Researcher: The target is the enamine deaminase RidA: MMPRKSIFPYKSSKPSGFSPGVIANNVLFISGQVPVNSEGVTVGIGSCLEQARQCFSNIDEILISAGGTMDDLTKITAFLVNAGDYDDYAKVRLELFPEGGPASSTVFISGLVSSDFLIEIEAFAVLGE

The starting nanobody is: QVQLQESGGGLVQPGGSLRLSCAASGFTFSIYNMYWVRQAPEKGLEWVSVISPVLGDTYYADSVKGRFTVSRDNAKNTLYLQMNSLKPEDAAQYYCAKGPKGRGEPLEGVRGQGTQVTVSS

Modeller: However plausible, the structures and binding effects described here are computed predictions, not measurements.

Researcher: Numbering sequentially along each chain, the first candidate is Y59F in the binder's CDR2. What does Tyr59 touch, and what changes?

Modeller: Its contacts are unknown because the starting design cannot be placed reliably. The mutation is expected to help, and this becomes the working design. Phe59 rests against target Tyr10, Glu61 and Ile64. Dropping the hydroxyl may suit this partly hydrophobic patch.

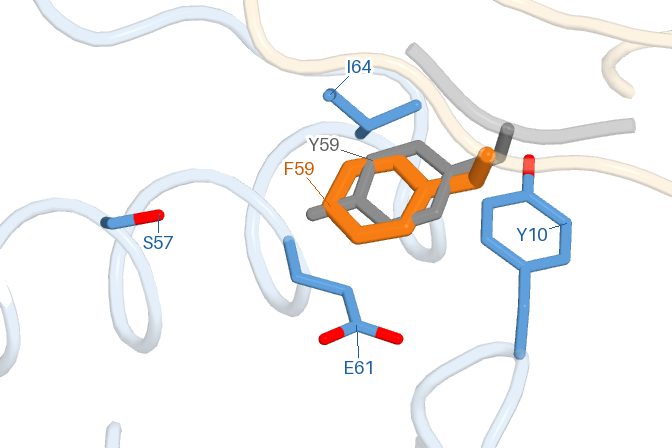
Y59F with the old side chain gray, the new one orange, and target Tyr10, Ser57, Glu61 and Ile64 blue. These views use one predicted model apiece and draw its polar contacts as dashes; the discussion ignores those that don't recur across predictions.

Researcher: Ser52 in CDR2 hydrogen-bonds to target Asp60 and touches Ile64. What about S52R?

Modeller: Little difference is expected, so serine stays. The nanobody adopts another pose, where Arg52 forms a salt bridge with target Glu61. That pairing may offset the lost serine contacts.

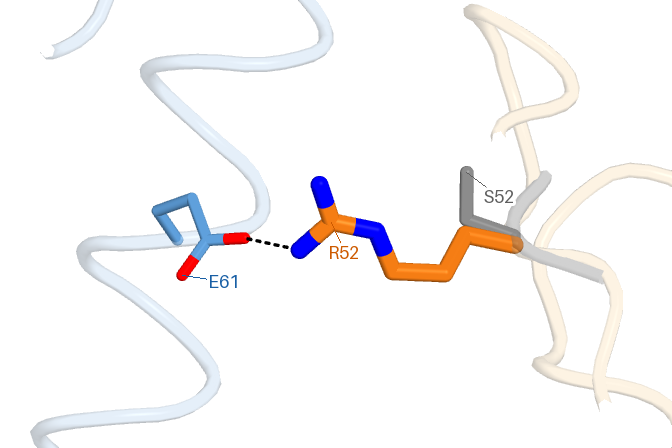
S52R beside target Glu61, with the old binder laid onto the new pose.

Researcher: Tyr35 in CDR1 only grazes target Tyr10 and Ile64. How does Y35V fare?

Modeller: It is expected to hurt badly, and tyrosine is retained. No reliable binding arrangement emerges. Such faint contacts don't explain the loss, though the ring might support the binder's own loops.

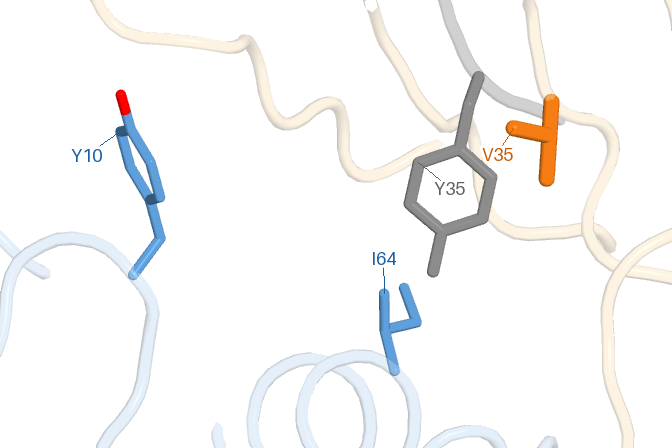
Y35V near target Tyr10 and Ile64.

Researcher: Binder Asp57 in CDR2 hydrogen-bonds to target Ser57 and lies near target Asp60. What does D57N do?

Modeller: This one is expected to help and joins the working design. Asn57 hydrogen-bonds to the backbone and side chain of target Ser57, and to Asp60. The neutral amide probably replaces repulsion between two acids with a useful hydrogen bond.

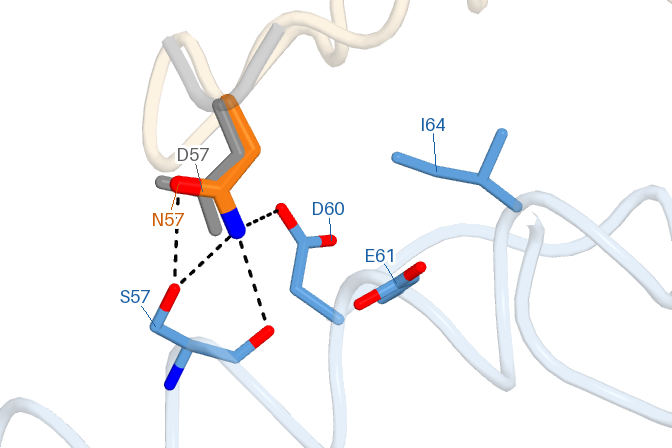
D57N among target Ser57, Asp60, Glu61 and Ile64.

Researcher: Binder Ser52 still contacts target Asp60 and Ile64. And S52N?

Modeller: Asparagine is expected to hurt severely and is set aside. The complex becomes uncertain, perhaps because the larger amide cannot reproduce serine's hydrogen bond in the same space.

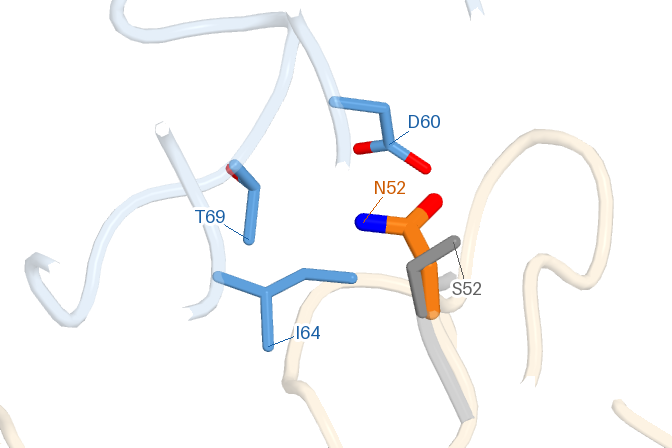
S52N laid onto the earlier pose, with target Asp60, Ile64 and Thr69.

Researcher: What about S52V, replacing that same serine?

Modeller: It too is expected to hurt greatly, so Ser52 remains. The binder has no dependable placement. Valine's side chain cannot hydrogen-bond to target Asp60, and its branching may crowd Ile64.

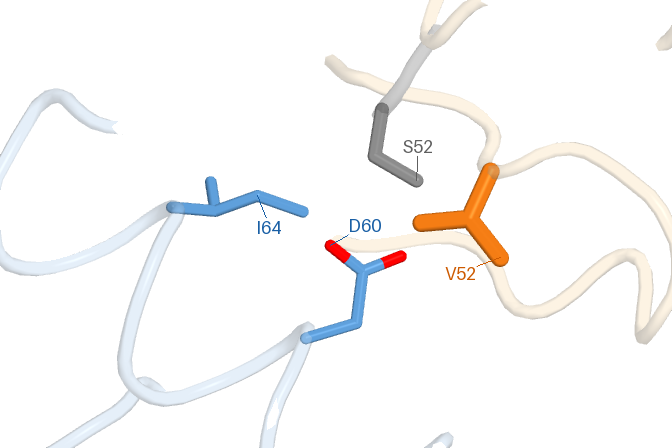
S52V beside target Asp60 and Ile64.

Researcher: Binder Phe59 lies against target Tyr10, Glu61 and Ile64. What follows from F59R?

Modeller: Arginine is expected to help and is carried forward. It forms a salt bridge with target Glu61, hydrogen-bonds to Ser65 and the backbones of Pro9 and Glu61, and still touches Ile64. Binder Leu55 and Asn57 gain packing against target Ser57 and Glu61, respectively. Meanwhile, binder Asn33 loses target Ile64, and binder Trp47 and Val50 lose target Tyr10. The new polar network likely outweighs those losses.

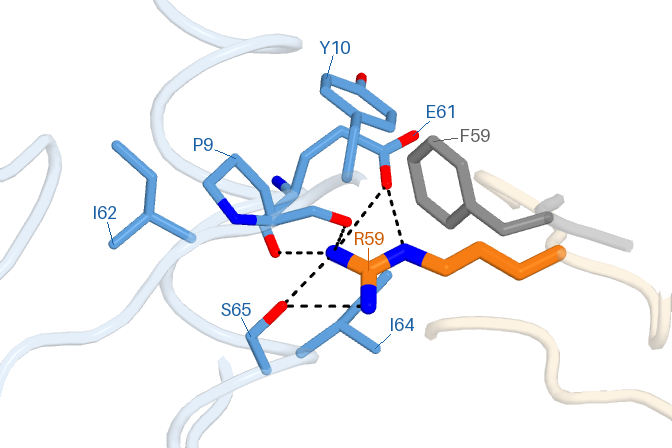
F59R with target Pro9, Tyr10, Glu61, Ile64 and Ser65.

Researcher: With Arg59 making those bonds, how does R59I compare?

Modeller: It is expected to be roughly neutral, and the working design keeps arginine. Ile59 touches only target Ile64. Binder Asn57 gains packing against target Asp60, while binder Leu55 loses target Ser57 and binder Lys101 loses its salt bridge to target Asp72. The contacts don't readily explain the tie.

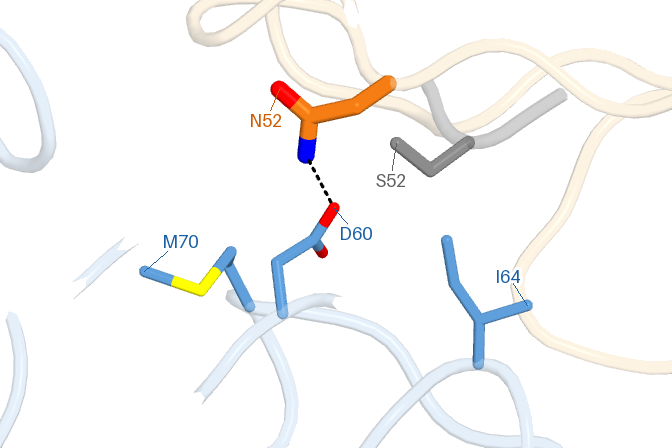
S52N, the mutation considered next, with target Asp60, Ile64 and Met70.

Researcher: How does S52N fare in this same working design, where Ser52 still meets target Asp60 and Ile64?

Modeller: Again it is expected to hurt heavily, and serine stays. No trustworthy pose appears, which suggests that Arg59 cannot compensate for disturbing this site.

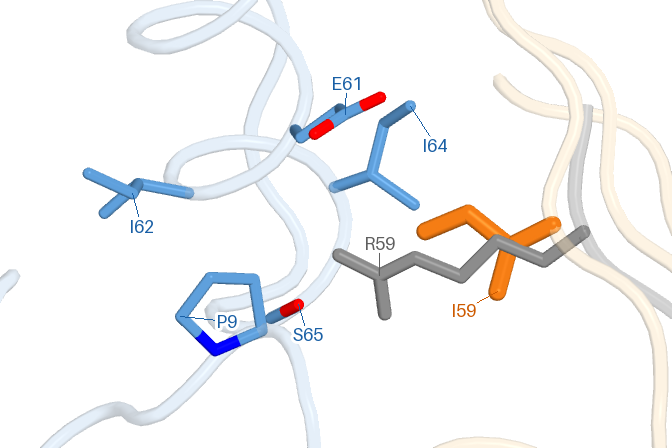
R59I with target Pro9, Glu61, Ile64 and Ser65.

Researcher: Lys101 in CDR3 forms a salt bridge with target Asp72. What happens with K101R?

Modeller: The swap is expected to hurt considerably, so lysine stays. Arg101 preserves the salt bridge, but binder Arg59 loses its packing against target Ile64. The broader charged group may shift the binder, although one lost contact hardly explains so large an effect.

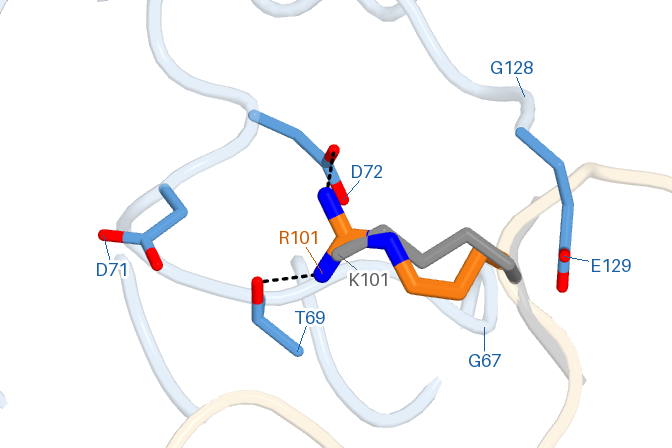
K101R near target Thr69, Asp71, Asp72 and Gly128.

Researcher: Next door in CDR3, Pro100 just brushes target Gly67. What about P100E?

Modeller: Glutamate is expected to help, and it enters the working design. It also scarcely reaches Gly67. However, binder Ile31 gains a backbone hydrogen bond to target Thr69, and binder Lys101 settles against target Asp72 and Gly128. The benefit seems indirect: removing proline's backbone constraint may let the loops sit better.

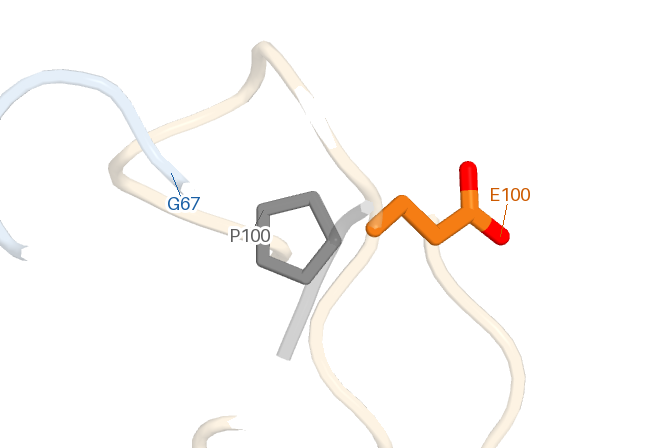
P100E beside target Gly67.

Researcher: Binder Arg59 now bonds to target Glu61 and Ser65 and leans on Ile64. How does R59W do?

Modeller: It is expected to hurt sharply and is not kept. Trp59 lies against target Asp60, Glu61 and Ile64 and hydrogen-bonds to Glu61. Binder Ile31 loses target Thr69 and Asp71, and binder Asn57 loses its packing with Glu61. The ring offers no salt bridge, and its bulk may displace other contacts.

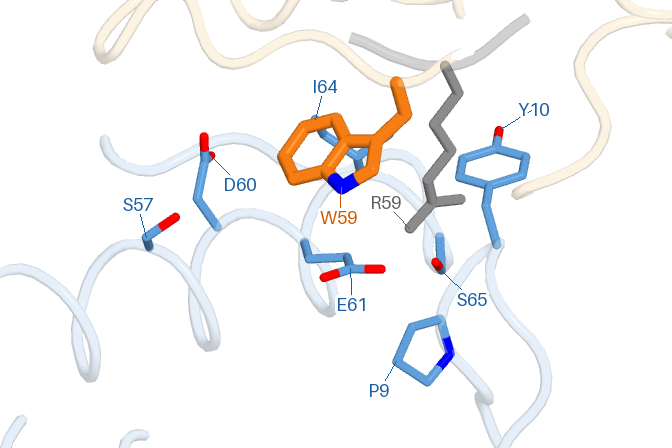
R59W with target Tyr10, Asp60, Glu61, Ile64 and Ser65.

Researcher: And R59Y, starting from those same arginine contacts?

Modeller: Restoring tyrosine is expected to hurt a great deal, so Arg59 stays. The binder cannot be positioned with confidence. As in the starting design, a rigid ring tipped with a hydroxyl seems poorly suited here.

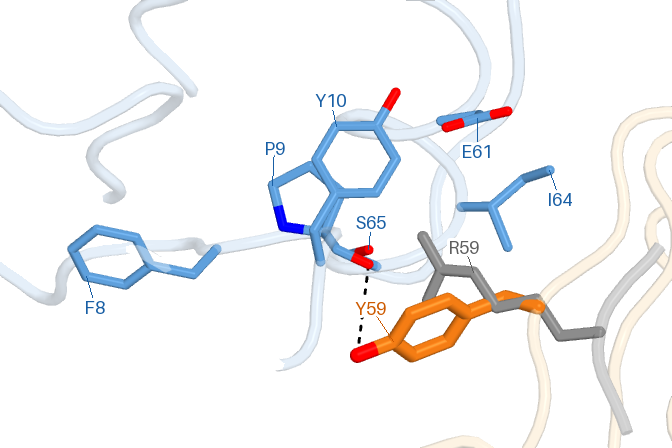
R59Y near target Pro9, Tyr10, Glu61, Ile64 and Ser65.

Researcher: Binder Ser52 retains its contacts with target Asp60 and Ile64. What does S52K do?

Modeller: Lysine is expected to hurt severely and is dropped. The binding geometry is unresolved. Although its charge complements Asp60, it is probably too long for serine's place, consistent with arginine being tolerated earlier in a different pose.

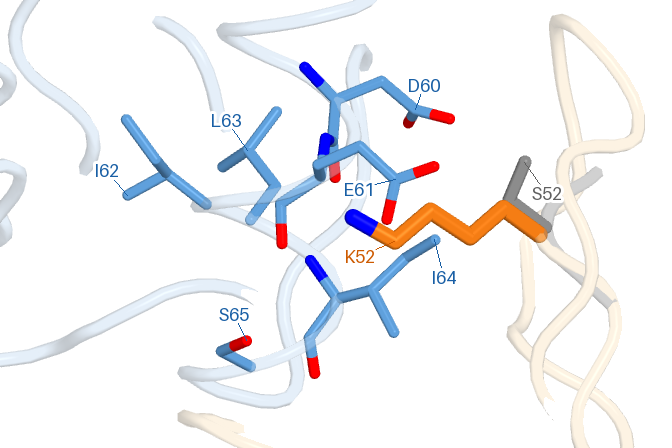
S52K laid onto the earlier pose, with target Asp60, Glu61 and Ile64.

Researcher: Binder Arg59 still engages target Glu61, Ile64 and Ser65. How does R59I fare with Glu100 present?

Modeller: This time it is expected to hurt greatly, and arginine remains. Ile59 again touches only target Ile64, and binder Asn57 gains packing against target Asp60. But binder Ile31 loses target Thr69 and Asp71, and binder Lys101 loses packing against target Asp72. Some of those contacts arrived with P100E, which may be why a previously neutral mutation now costs so much.

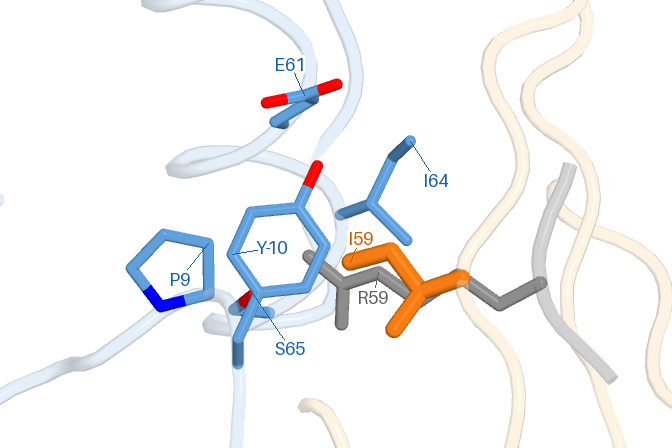
R59I with target Pro9, Tyr10, Glu61, Ile64 and Ser65.

Researcher: Binder Lys101 now hydrogen-bonds to target Thr69, pairs with Asp72 and lies against Asp72 and Gly128. What about K101R here?

Modeller: It is expected to hurt badly, so lysine is kept. Arg101 maintains the hydrogen bond and salt bridge but loses the packing, and binder Ile31 loses target Thr69 and Asp71. Shape appears to matter as well as charge.

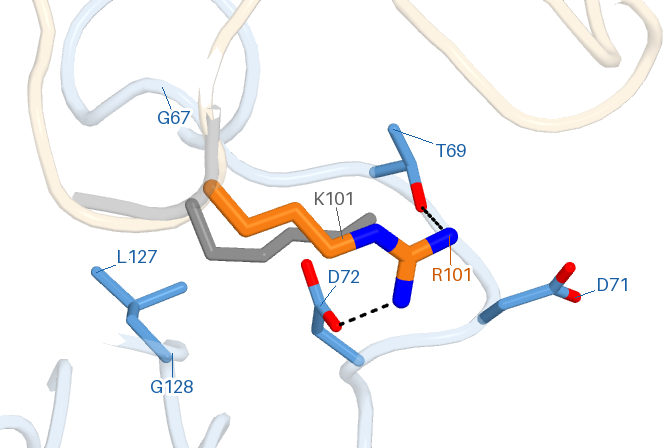
K101R among target Thr69, Asp71, Asp72, Leu127 and Gly128.

Researcher: Which design comes out best overall?

Modeller: The one carrying D57N, Y59R (by way of phenylalanine) and P100E. Together they are expected to help greatly relative to the start, and the interface is predicted with confidence. Its sequence is: QVQLQESGGGLVQPGGSLRLSCAASGFTFSIYNMYWVRQAPEKGLEWVSVISPVLGNTRYADSVKGRFTVSRDNAKNTLYLQMNSLKPEDAAQYYCAKGEKGRGEPLEGVRGQGTQVTVSS

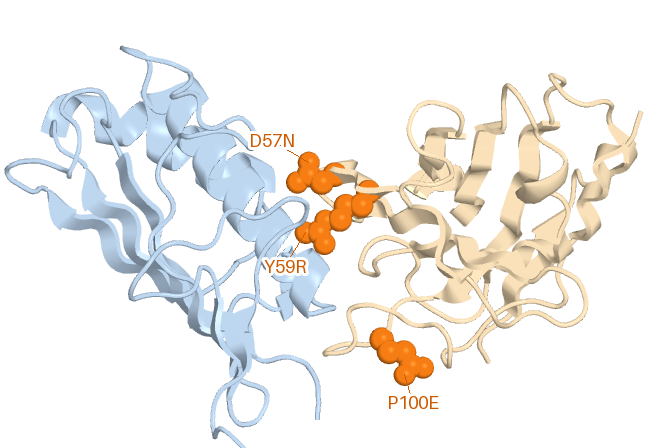
The final complex, with the target pale blue, the binder pale orange and side chains that differ from the start as orange spheres.

Researcher: What does this target want from a binder?

Modeller: The predictions favor a CDR2 that complements the acidic helix bearing target Asp60, Glu61 and Ile64. That means a small hydroxyl at binder position 52, a neutral amide at 57, and arginine at 59 to combine charge pairing, hydrogen bonds and packing. Binder Val50, Pro53, Val54 and Leu55 add nonpolar contacts.

Along target Gly67 to Asp72, they favor lysine at binder position 101, glutamate over proline at 100, and hydrogen bonds from binder Ile31, Asn33 and Gly102.

On the binder, they argue against larger side chains at 52 in this pose, aspartate at 57, aromatic rings or isoleucine in place of Arg59, arginine at 101, and shrinking Tyr35 to valine.